A binder for the [ribosomal protein bS18]-alanine N-acetyltransferase of a Marinimicrobia bacterium faces a site of mixed chemistry. Tryptophan and tyrosine rings lie among acids, histidines and lysines, so covering the rings means accommodating their polar neighbours too.

The target sequence: MIISAHLSQLDEIVSIENSSFEKPWTRNQIKGDIQANISSENWVYTLDGKVVGYIFGWISQNKFHLHNIAVHPDHLRKKIGKKLIKHIILIVADQKVNVILLEVSVNNFSARKCYQSLGFVQTGIRKDYYSKGDDAILYNLEIN

The starting design, a 78-residue minibinder: MLSFHEHQALKREILYELIELFEEQKVKNPEEVEKLMKESKEKVKEEEKDNFINEENLKFILEEVEEIMRDFAEKALQ

The two are predicted to dock like this:
């Protein structure tokens, strides 16, 4: 079940964040994203009443900027990330958004295959963006 | 150098600080928004010059943040 992120889920989101990233965002940073006074779409995937994934992004003009997506390590092979992105596509289409923007490491082959299967198209590359040999691939998905 | 996740964290830190300052200073017009972003940009450049982020990468971060900040301010000032 995919529902809007709420402060009642903060501890579960933070737990996934801490287990998913070497340099996780802090509890206050994630709390700030949920409470931010900007146009945003922040959603959680629940399974049996527990948060097992989330997607966070900003809306600016006609663009959605994806800035965080994670899935609980114990649930990685259930297409939860793909389902979260499909949900965002539906939600933002009703809000005059006509493009979803994201960046991903050239070396993240699993995520790149997922984005490509959803119709994302590479629009650029930033050489050595994260570290030497670790380029950022820019992807867009045009909506409507 | 910064990871993907660290890049996104920096973008949000800059943006939310700008929004906080916008509200605290009761910014009233687009010219004041541009001044606020210029001051924030110079602060960020000074703070990050020794943190292994190169100028081109910081430019991309700042351009995205400024676009989002302008959109926020345009809606808030109407």

The binder met the site mainly with its first and third helices. Each round edited the incumbent, the best design so far. All structures were computed, and the effect of each edit was inferred from a model's score for the interface, not measured.

Round 1 made L15M in the first helix, where leucine rested on the target's W58. Predicted affinity held level, and the incumbent stayed. Methionine touched the same ring, suggesting that either nonpolar chain could serve.

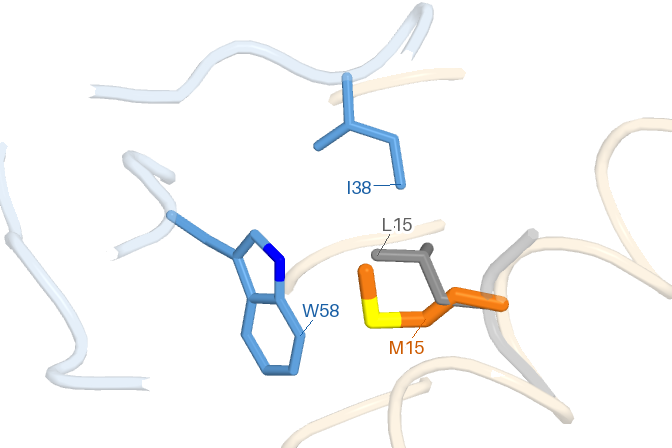
L15M near the target's I38 and W58, with the old side chain gray, the new one orange and target residues blue. Each close-up shows one of several predicted models, with close polar atoms joined by dashes; the description keeps to bonds found in a majority of the models.

Round 2 paired L15D/F72Q, replacing that leucine and a third-helix phenylalanine lying against the target's N37 and I38. The design was far inferior by the score and was dropped. Aspartate found no steady partner, glutamine kept only I38, and the binder shifted. Polar groups probably suited this hydrophobic patch poorly, though neither edit was isolated.

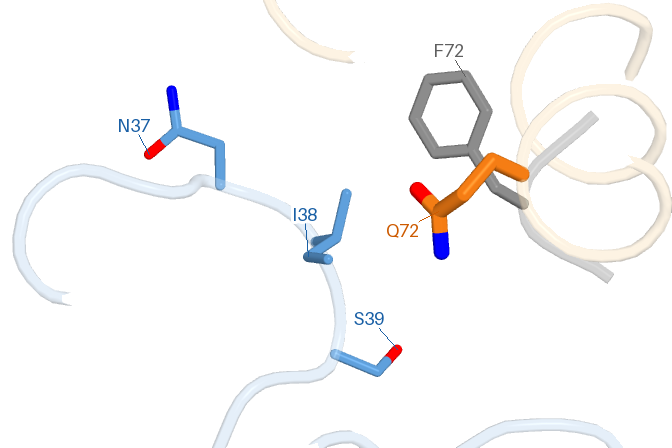
F72Q near the target's N37, I38 and S39.

In round 3, F4Y/E67D changed a ring touching the target's E103 and Y130 and an acid paired with its K63. The score scarcely moved, so neither edit was kept. Both residues retained their partners and added hydrogen bonds, tyrosine to the target's H67 backbone and aspartate to its S60, without evident benefit.

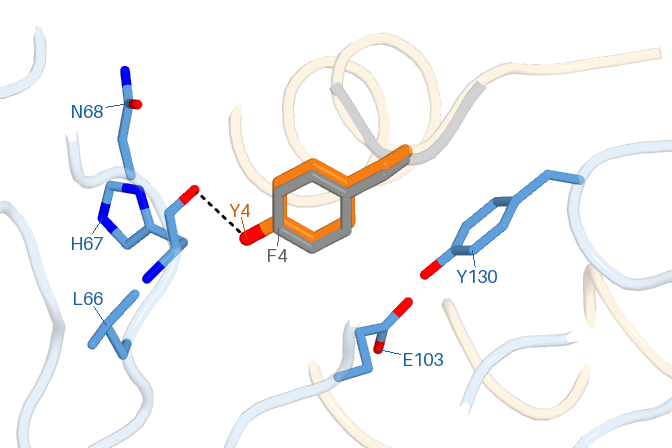
F4Y near the target's H67, E103 and Y130.

Round 4 tried H5K. Histidine had hydrogen-bonded to the target's E17 and W25 and leaned on F21. By the model, binding was about equally likely, and histidine stayed. Lysine formed a salt bridge with E17 and preserved the backbone hydrogen bond to W25, apparently an even exchange.

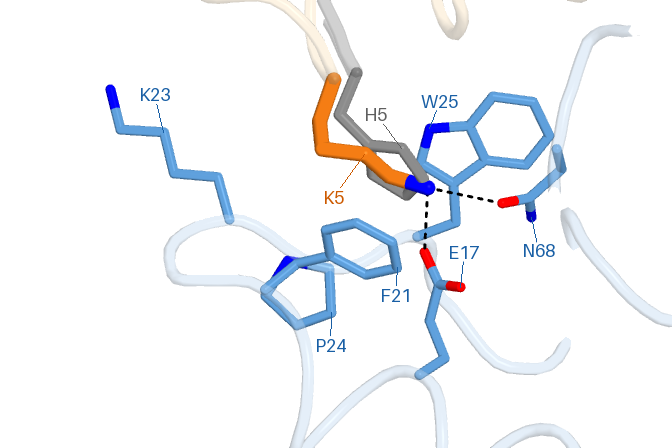
H5K near the target's E17, F21 and W25.

Round 5 introduced Y16F/E64S. The tyrosine had hydrogen-bonded to the target's D33 and W58, and the glutamate to its H65. Predicted affinity fell, and the pair was discarded. Phenylalanine, lacking a hydroxyl, touched only A36 and I38 on the target, while serine made no lasting contact. Either loss of hydrogen bonding could have been responsible.

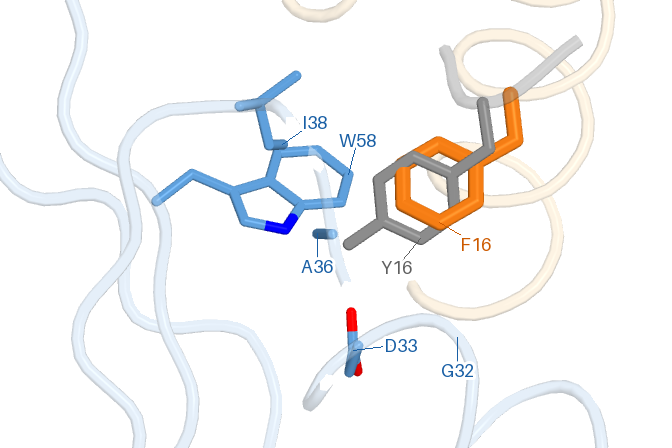
Y16F near the target's D33, A36, I38 and W58.

Round 6 made A9G, removing a first-helix methyl group that sat against the target's W25. This design was superior by the score and became the incumbent. Glycine only grazed W25, while the binder's I53 and F60 gained contacts with the target's S131 and Y129. The helix may have settled differently, but the contacts offered no clear explanation.

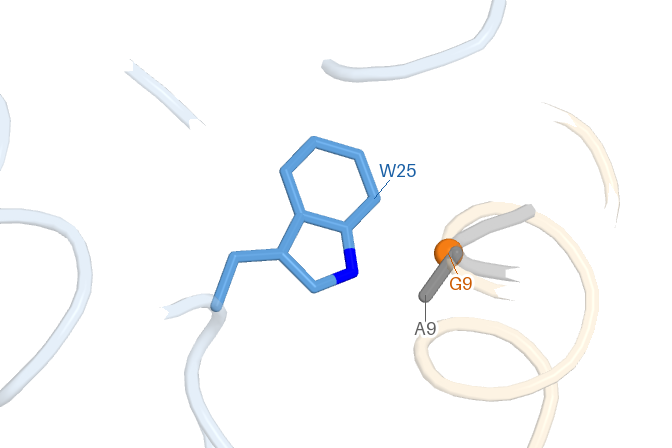
A9G beside the target's W25.

In round 7, R12P replaced an arginine that lay across the target's W25, W58 and H67 and formed a salt bridge with D33. The result was much less likely to bind, by the model, and was rejected. Proline touched only W25 and Q29, and the binder moved. Lacking a backbone NH, proline probably disrupted the middle of the helix.

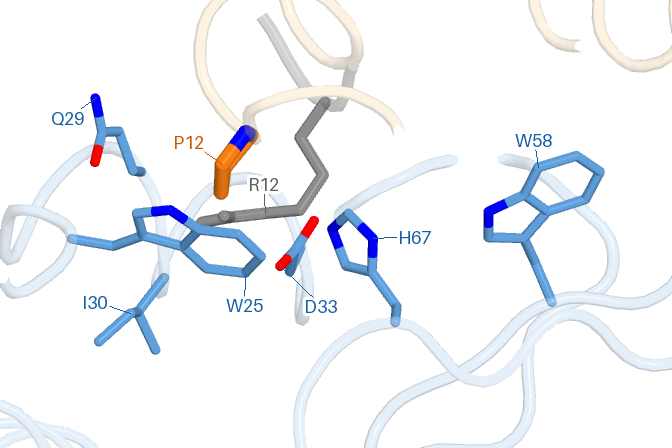
R12P near the target's W25, Q29, D33 and W58.

Round 8 tested F4P at the start of that helix, where phenylalanine contacted the target's E103 and Y130. Predicted affinity rose, and the edit was carried forward. Proline kept only Y130. A helix's first turn needs no backbone NH for its internal hydrogen bonds, so proline may have steadied the helix while still covering the target's ring.

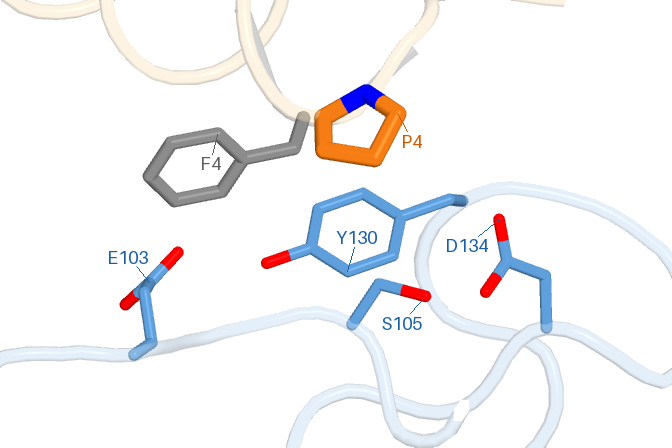
F4P near the target's E103 and Y130.

Round 9 brought F60Y to the third helix, where the ring met the target's R126 and Y129. The model rated the two designs alike, leaving the incumbent in place. Tyrosine kept both contacts, and its hydroxyl found no target partner.

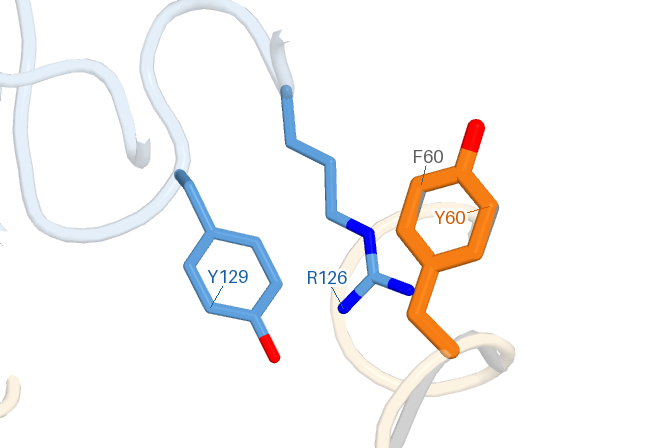
F60Y beside the target's R126 and Y129.

Round 10 combined L15M/F72N. Both old residues now touched the target's I38, and the leucine also touched W58. Predicted affinity fell steeply, and neither edit survived. The new residues kept those partners, so the contacts explained little. Since L15M alone had been neutral on an earlier incumbent, suspicion fell on exchanging a large ring for a small polar amide.

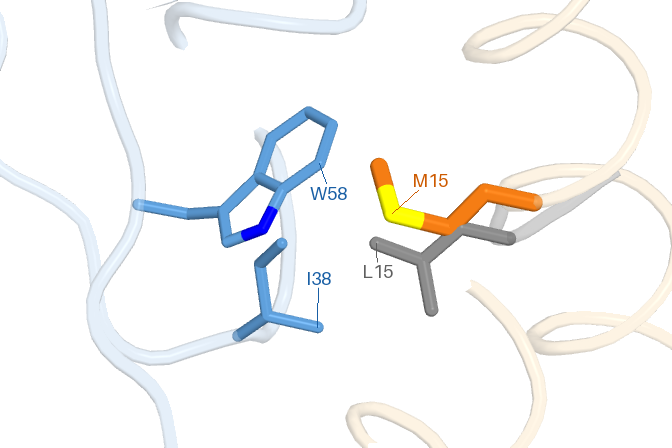
L15M beside the target's I38 and W58.

Round 11 made H5E, putting an acid where histidine hydrogen-bonded to the target's E17 and W25. The design was neither superior nor inferior by the score and was set aside. Glutamate lost E17 but kept the F21 contact and the backbone bond to W25. With lysine also tolerated, that backbone bond plausibly mattered more than charge.

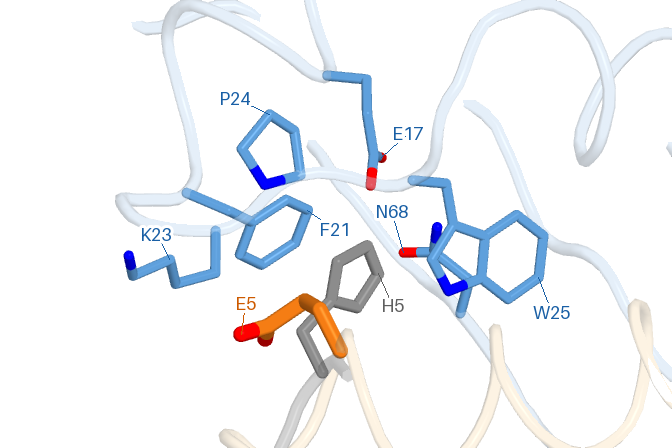
H5E near the target's E17, F21 and W25.

In round 12, S3P altered the loop before the first helix, where serine only brushed the target's K23 and Y130. The model judged binding less likely, and serine was retained. Proline met the target's F21, N68 and I69, while the binder's Y16 lost its hydrogen bond to W58. Serine often caps a helix, and replacing it may have misdirected the chain's end.

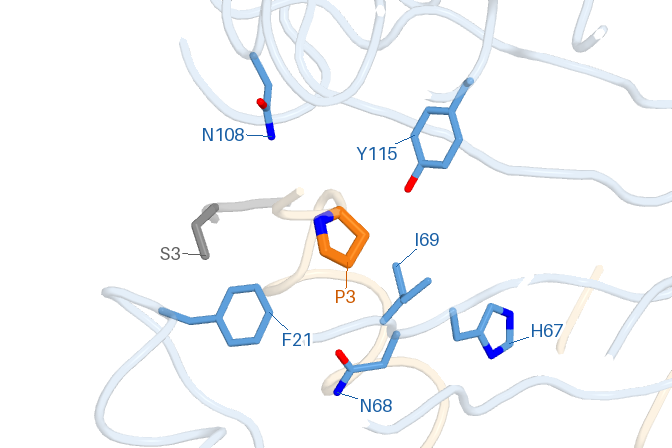
S3P near the target's F21, N68 and I69, with the old binder laid onto the new pose.

Round 13 tried R12Y/L15I. Arginine had spanned the target's W25, Q29, D33 and W58, and leucine its I38 and W58. Predicted affinity was essentially unchanged, so the incumbent stood. Tyrosine lay against W58 and H67, and isoleucine against W58. The salt bridge to D33 was dispensable in this pairing, supporting the idea that R12P had mainly harmed the backbone.

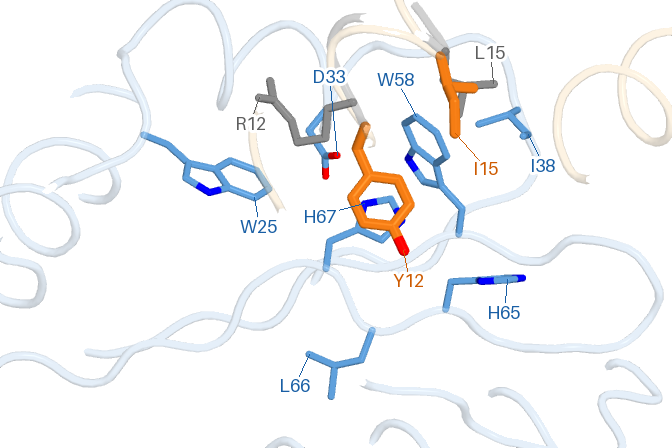
R12Y/L15I near the target's D33, I38, W58 and H67.

Round 14 made I61V, shortening a third-helix residue that hardly reached the target's Y129. The score was much the same, and isoleucine stayed. Valine was equally peripheral, which probably explained the tie.

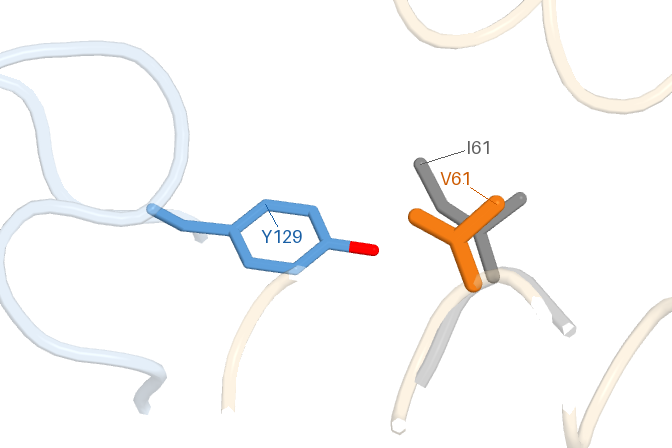
I61V near the target's Y129.

Round 15 joined E13D/I68A. The glutamate had hydrogen-bonded to the target's Q29, and the isoleucine had pressed against its W58, S60 and H65. By the model, this design was more likely to bind, and it became the incumbent. Aspartate kept the Q29 bond and alanine touched only W58, while the binder's G9 and R12 gained hydrogen bonds to the target's Q29 and H67. Smaller side chains may have allowed a closer fit, but neither edit could be credited alone.

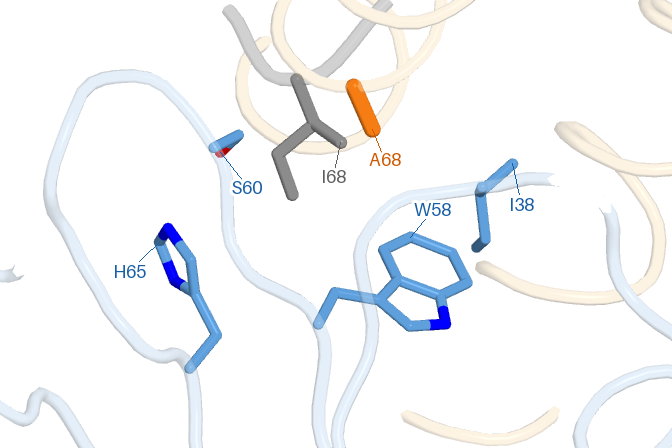
I68A near the target's W58, S60 and H65.

Round 16 tested I53L, in a binder loop touching the target's D128, S131 and K132. Predicted affinity neither rose nor fell appreciably, and the edit was not adopted. Leucine lost only K132, suggesting that the exact branching mattered little.

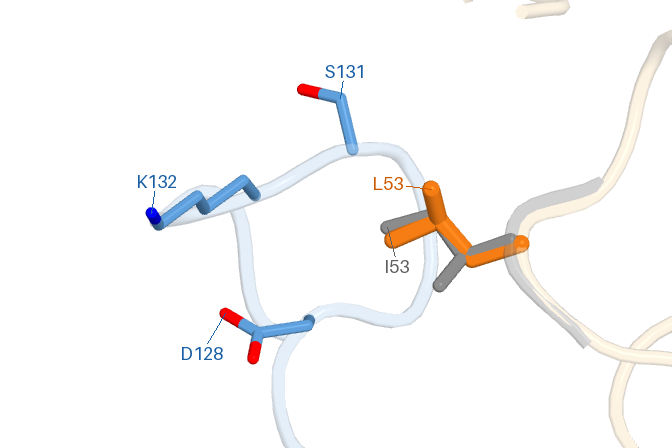
I53L near the target's D128, S131 and K132.

Round 17 repeated I61V on the new incumbent, whose isoleucine still just skimmed the target's Y129. The score again showed no real difference, so the incumbent remained. Valine's contact was just as marginal.

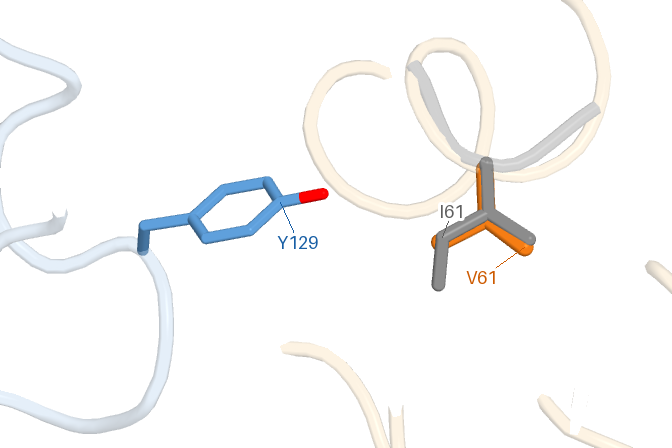
I61V beside the target's Y129.

The best design overall carried F4P/A9G/E13D/I68A. It was far superior to the start by the score, and its predicted interface was confident.

Its sequence: MLSPHEHQGLKRDILYELIELFEEQKVKNPEEVEKLMKESKEKVKEEEKDNFINEENLKFILEEVEEAMRDFAEKALQ

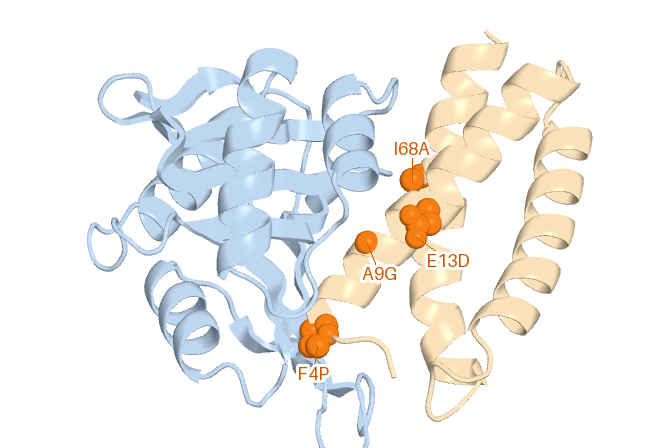
The final complex, with the target pale blue, the binder pale orange and side chains that differ from the start as orange spheres.

For this target, the predictions favor an unbroken first helix laid across its W25 and W58. The binder's position 5 supplies a backbone hydrogen bond to W25 and tolerates either charge. Position 12 suits a large side chain, arginine or possibly tyrosine, position 15 a nonpolar one, and position 16 a tyrosine able to bond to the target's D33. On the third helix, the model favors keeping an aromatic ring at 60 against the target's R126 and Y129, glutamate at 64 for its H65, and phenylalanine at 72 over its I38, though the evidence for 16, 64 and 72 came only from paired edits.

The predictions also favor proline at the binder's position 4, glycine at 9, and aspartate at 13 together with alanine at 68. They argue against proline at 3 or 12, against removing the hydrogen-bonding groups at 16 and 64 together, and probably against polar replacements at 15 and 72.